# Designing a minibinder against a DUF4274 domain-containing protein

The target is a DUF4274 domain-containing protein from Gammaproteobacteria.

Target sequence: MAKRLSKEEKYRASVCFECGCIPTKKKLEEILIEKGEELETLKYVTDQFGIEVGEAITVEGLASKEEIHYAAANYNWDDGDFDVLNAFLDHPKCDAGTANMLYWKGSGFHAAKFSSSKQEKHFYEKLLSKFKERGFATYQIAFDPYDELFVPSLDECLEQGYEIPGYLFCQYSTMKVDTD

Starting binder: PSAPEIKTQIYRLINKAGLMVRQARRAGLDSDRLAEEIMEVIRPLLEEYGFDPEKVRRFLKRQ

The predicted pose of the binder on its target:
């Protein structure tokens, strides 16, 4: 029913240098510049995962749609780092099911309209544009927000005026990725 | 920080709590007890912002 990632795939998808989040390439470069004299400290944190600092796994370096989905499922929405979220969307192997998951996990039905953050609104605008342009690499990962998450019912969406395109309710495939 | 932005945060809180309960179940911990403890903490917040606490409880328990 759900595809399980190997230990190696989970390792690649879950490694980060800060706050439990996989970094973008840009963020990793900023860390290396800022912490140049403190790299030995960062190596202590990364040694339990067997990574050299210069070979750290980034969002852009994820190798498969399944790894991208797993990493995106573990994104910490308290961080508010839309560079990471955009790196998921912009990844050449990003699946539509992963973008669908990000919309719902981020409460895009609400945040796209009501967030005070222009970066957040832009993220959802880009996400929706990619659906309209059929711009995802694949449409093979299933994500059902009503099975996976706490989200507003269809009646609540109507009552609240949430404008959710119908394709965000659709299953493109039956293949799930086990995100545990 | 408007009331709409608080609702976004509450949906995200509920979903983060659901992940915690699921992870506890898979670790062999008492996930039902964890769900009830979470509900004790968040119920007033849910009621204040118009969320149905019993729907949230059912969601946490089915994780």
């Amino acid at each position: 029913m759900a595809k399980r990632l190997s230990k190696e795939e989970k390792y690649r998808a879950s490694v980060c240098f800060e706050c439990g989040c996989i970094p973008t390439k840009k963020k990793l470069e900023e860390i290396l510049i800022e912490k140049g004299e403190e790299l030995e400290t960062l190596k202590y944190v990364t040694d339990q995962f067997g990574i050299e600092v210069g070979e750290a796994i980034t969002v852009e370096g994820l190798a498969s749609k399944e790894e991208i989905h797993y990493a995106a499922a573990n994104y910490n929405w308290d961080d508010g780092d839309f560079d990471v979220l955009n790196a998921f969307l912009d990844h050449p192997k990003c699946d539509a099911g992963t973008a669908n998951m990000l919309y719902w996990k981020g409460s895009g039905f609400h945040a796209a309209k009501f967030s005070s953050s222009k970066q957040e609104k832009h993220f959802y605008e880009k996400l929706l544009s990619k659906f309209k342009e059929r711009g995802f690499a694949t449409y093979q990962i299933a994500f059902d927000p009503y099975d996976e998450l706490f989200v507003p019912s269809l009646d609540e969406c109507l009552e609240q005026g949430y404008e959710i395109p119908g394709y965000l309710f659709c299953q493109y495939s039956t293949m799930k990725v086990d995100t545990d | 920080p408007s009331a709409p932005e608080i609702k976004t945060q509450i949906y995200r809180l509920i979903n983060k709590a659901g992940l915690m309960v699921r992870q506890a179940r898979r670790a062999g911990l008492d996930s039902d007890r964890l769900a009830e403890e979470i509900m004790e903490v968040i119920r007033p917040l849910l009621e204040e912002y118009g969320f149905d606490p019993e729907k949230v409880r059912r969601f946490l328990k089915r994780q």

All structures and outcomes here are computed predictions, untested by experiment.

## Trial 1

Problem: The starting binder is our first reference, the design to beat. What does P4F, early in helix 1, do?

Solution: Predicted affinity is essentially unchanged. Phenylalanine keeps proline's contact with target F114 and also lies against H110, Q160 and Y162, but the backbone hydrogen bond to H110 disappears. Gain and loss may cancel, and the reference stays.

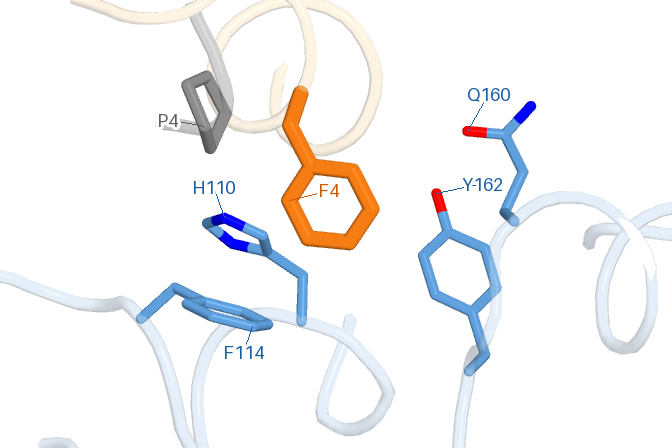
P4F beside target H110, F114, Q160 and Y162, with the old side chain gray, the new one orange and target residues blue. These views use one predicted model apiece and draw its polar contacts as dashes; some don't hold up in repeat predictions, and the text doesn't count them.

## Trial 2

Problem: What follows from R12N, further along helix 1?

Solution: The prediction is about level, so arginine stays. It touches target W77, hydrogen-bonds to the G106 backbone and pairs with E120, whereas asparagine only bonds to S107. New links from binder R22, R25 and R26 to target T179 and D180 may compensate.

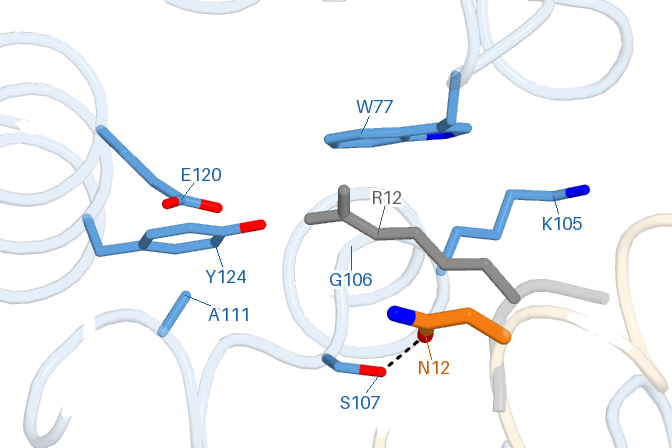
R12N with target W77, G106, S107 and E120.

## Trial 3

Problem: How does P4N+N15M, both in helix 1, compare?

Solution: It roughly ties with the reference and is set aside. Binder N4 trades target H110 and F114 for a hydrogen bond to Q160. Methionine still rests on target L149 and F150 but loses asparagine's bond to the F150 backbone. The separate effects are unknown.

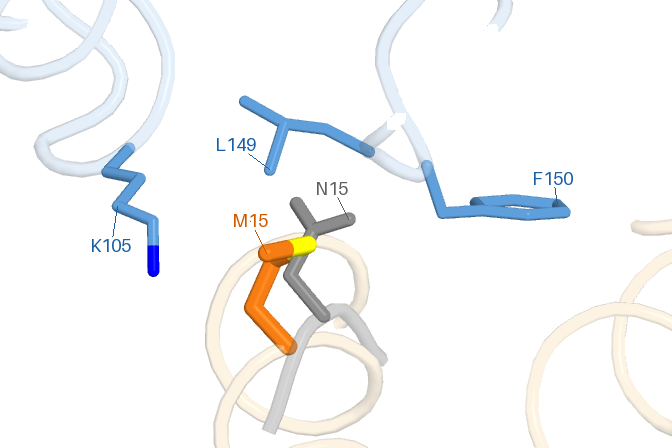
N15M with target L149 and F150.

## Trial 4

Problem: Suppose we lengthen two helix 1 side chains with T8K+N15Q. What happens?

Solution: The modelled interface deteriorates. Lysine replaces threonine's hydrogen bond to target H110 with packing and a salt bridge to E120. Glutamine keeps the bond to the target's F150 backbone but stops packing against that residue. Either longer side chain may fit poorly.

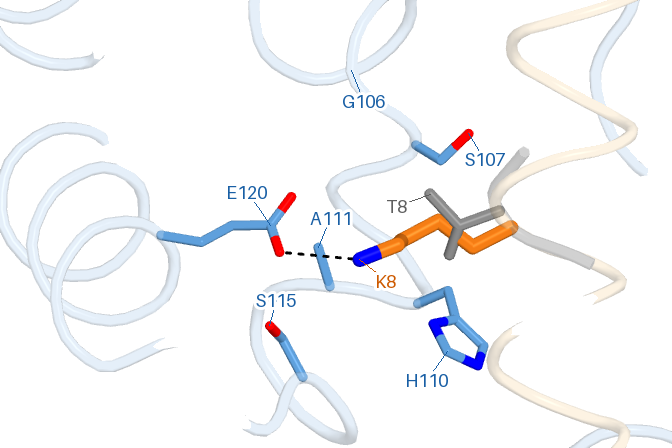
T8K with target H110 and E120.

## Trial 5

Problem: What about an aromatic ring at binder position 15, N15F?

Solution: Predicted affinity decreases sharply. Asparagine fits against target L149 and F150 and bonds to the backbone there; with phenylalanine, the binder cannot be placed reliably. Since methionine also lacks that bond yet is tolerated alongside P4N, the ring's rigid bulk is the likelier cause.

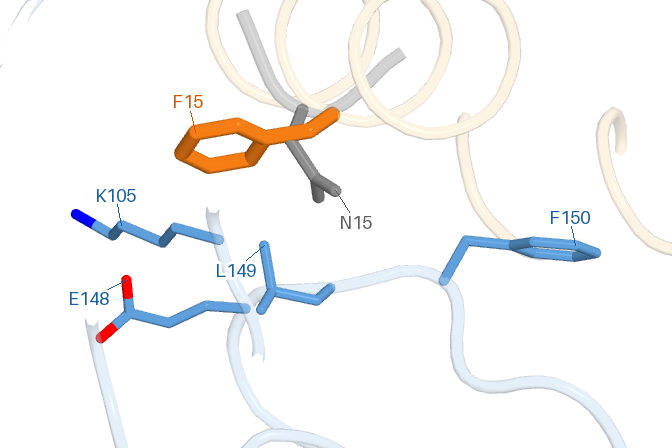
N15F with target L149 and F150.

## Trial 6

Problem: Q23R adds a positive charge late in helix 1. How does it fare?

Solution: It comes out ahead in the prediction and becomes the reference. Glutamine has no lasting partner, while arginine hydrogen-bonds to target N74 and the T179 backbone and forms a salt bridge with D180. Its length and charge appear to suit this acidic loop.

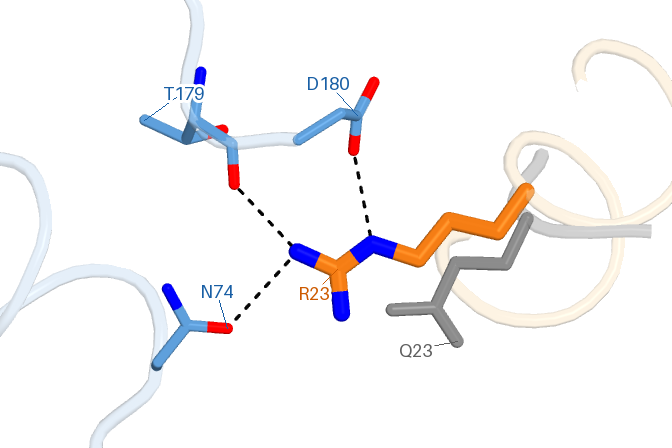
Q23R with target N74, T179 and D180.

## Trial 7

Problem: With binder R23 in place, what does T8W do?

Solution: Predicted affinity decreases. Tryptophan leans on target S107 and H110 without threonine's hydrogen bond to H110, and binder P4 loses touch with target F114. Together with T8K+N15Q, this suggests limited room at position 8.

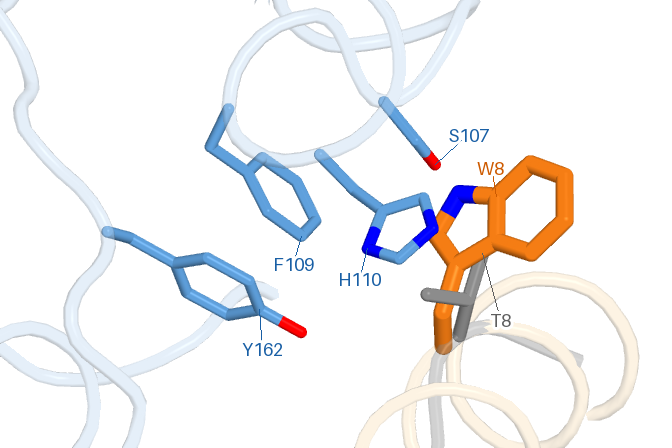
T8W with target S107 and H110, the old binder laid onto the new pose.

## Trial 8

Problem: And tryptophan one helical turn further on, Y11W?

Solution: The modelled interface improves, and the change joins the reference. Tyrosine sits against target F109, F150, V151 and P152; tryptophan keeps these and adds S107. The broader ring probably covers this hydrophobic patch better, although binder F51 loses its packing against target F150.

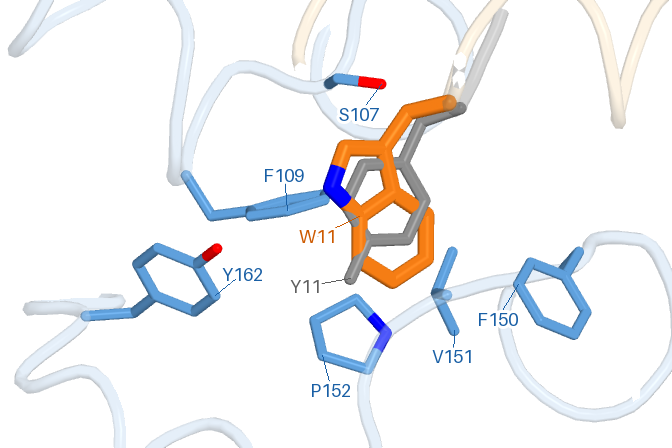
Y11W with target S107, F109, F150, V151 and P152.

## Trial 9

Problem: Turning to helix 3, what should we expect from F59R?

Solution: The design falls far behind in the prediction. Phenylalanine covers target L149 and F150. Arginine still touches F150 and bonds to the backbones of target D147 and L149, but those bonds apparently cannot repay putting a charge against a nonpolar surface.

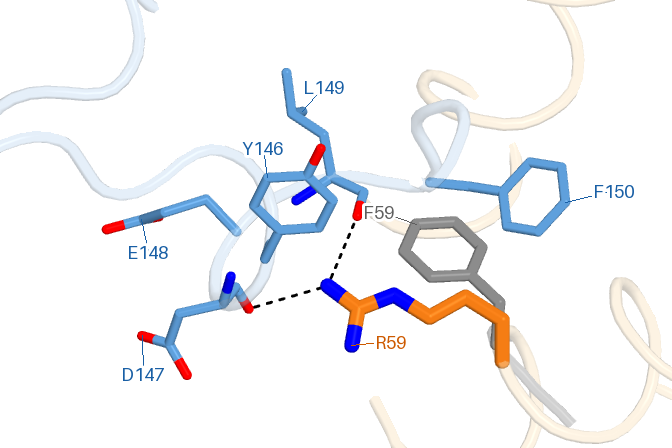
F59R with target D147, L149 and F150.

## Trial 10

Problem: P4E+E37K alters helices 1 and 2 together. What is the result?

Solution: Predicted affinity increases, and both changes carry forward. Glutamate retains proline's contacts with target H110 and F114 and adds a hydrogen bond to H110. Binder K7 now touches that histidine, while binder T8 loses its bond to it. Position 37 has no stable target partner before or after, but neither change is tested alone, so neither can claim the credit.

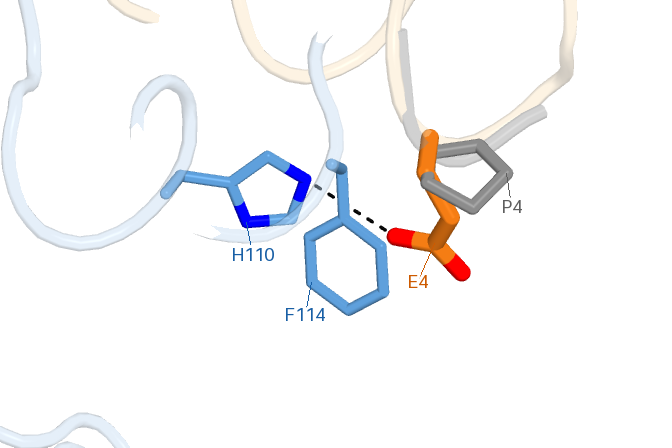
P4E with target H110 and F114.

## Trial 11

Problem: What does K16S, in the middle of helix 1, do?

Solution: Predicted affinity holds about steady, and the reference keeps lysine. Serine gives up the salt bridge to target D78 and finds no replacement. That bridge seems to contribute little, as is common for charge pairs exposed to water.

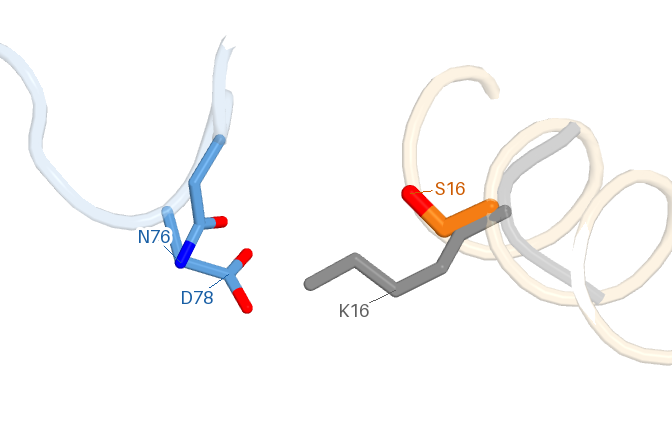
K16S with target N76 and D78.

## Trial 12

Problem: How does the binder respond to E5R+W11S in helix 1?

Solution: The modelled interface deteriorates. Arginine loses glutamate's hydrogen bonds to target S116. Serine bonds to target S107 but leaves the hydrophobic patch that tryptophan covers. Either loss could account for the result.

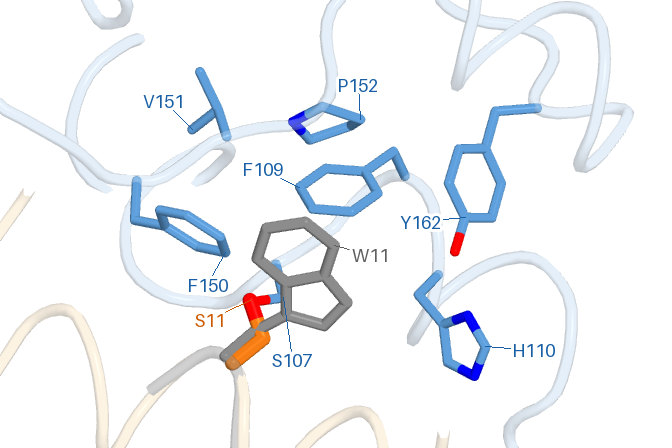
W11S with target S107, F109, F150, V151 and P152.

## Trial 13

Problem: What about R26V, toward the end of helix 1?

Solution: The prediction hardly moves, and the reference stands. Arginine pairs with target D178 and D180, whereas valine only grazes D180, and binder R23 loses its salt bridge too. The contacts do not explain why this costs so little.

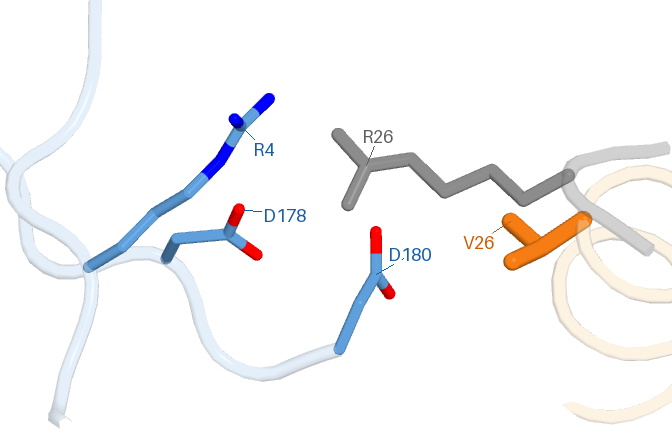
R26V with target D178 and D180.

## Trial 14

Problem: Where does W11G+I14V, on neighbouring turns of helix 1, leave the design?

Solution: It comes out behind in the prediction. Valine preserves isoleucine's contact with target F150, but glycine abandons tryptophan's patch and merely brushes target S107. Contacts around target H110 also rearrange. The missing ring is a plausible cause, though the pairing leaves that unproven.

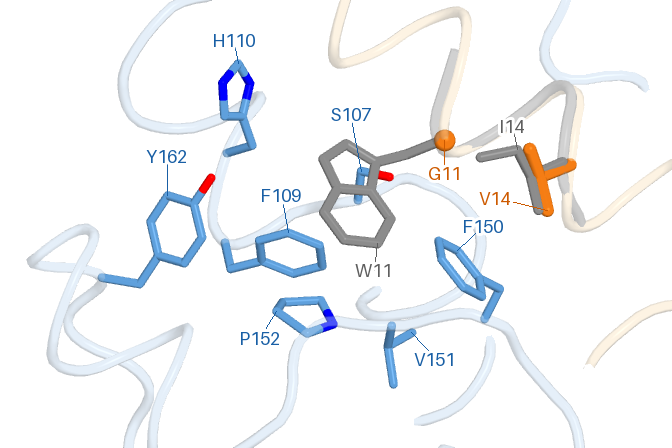
W11G+I14V with target S107, F109, F150, V151 and P152.

## Trial 15

Problem: R12V+F51S changes helix 1 and a binder loop. What follows?

Solution: Predicted affinity decreases steeply. Valine still touches target W77 and G106 but lacks arginine's salt bridge to E120 and hydrogen bonds to Y124 and the G106 backbone. Serine loses phenylalanine's faint contact with target F150. Given the level result for R12N, position 12 may need polarity, or F51 may support the binder's own fold; this trial cannot distinguish them.

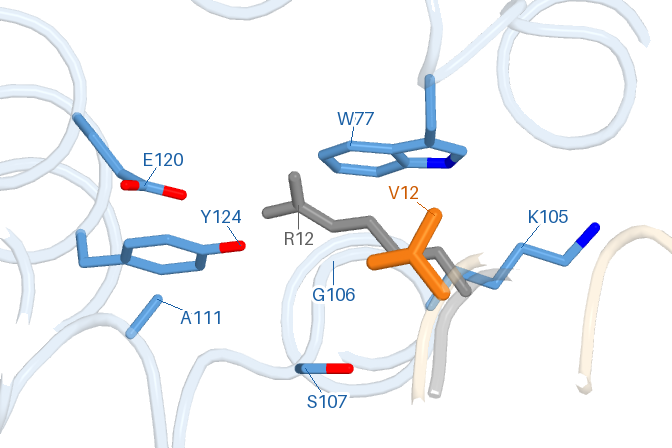
R12V with target W77, G106, E120 and Y124.

## What the target wants

The best design carries P4E+Y11W+Q23R+E37K and comes out far ahead of the start, with a confidently predicted interface.

Final binder: PSAEEIKTQIWRLINKAGLMVRRARRAGLDSDRLAEKIMEVIRPLLEEYGFDPEKVRRFLKRQ

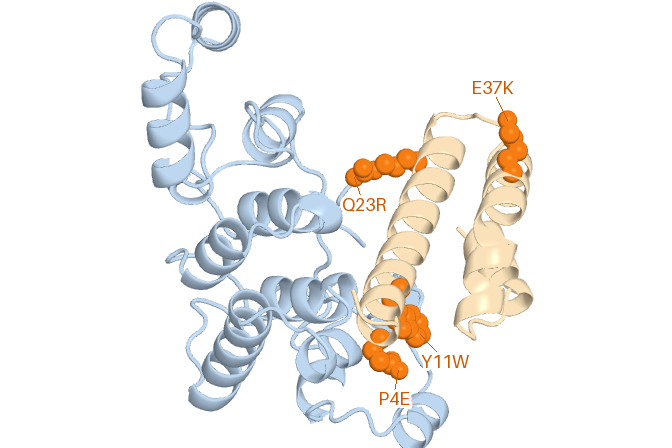
The final complex, with the target pale blue, the binder pale orange and side chains that differ from the start as orange spheres.

The predictions favor nonpolar cover for target F109 and the loop from L149 to P152. Binder W11 and F59 supply it, with I14 and V56 alongside, while a compact N15 bonds to the loop's backbone.

Around this core, they favor polar partners: binder R23 for target N74, T179 and D180, and binder R12 for target E120 and Y124, although asparagine is tolerated there in the starting design. Binder E4 and E5 meet target H110 and S116, with their individual worth unresolved. The salt bridges of binder K16 and R26 each appear dispensable.

The predictions argue against bulk at binder position 8, phenylalanine at 15 and arginine at 59. With less certainty, because the changes come in pairs, they also disfavor a small residue at 11, and valine at 12 combined with serine at 51.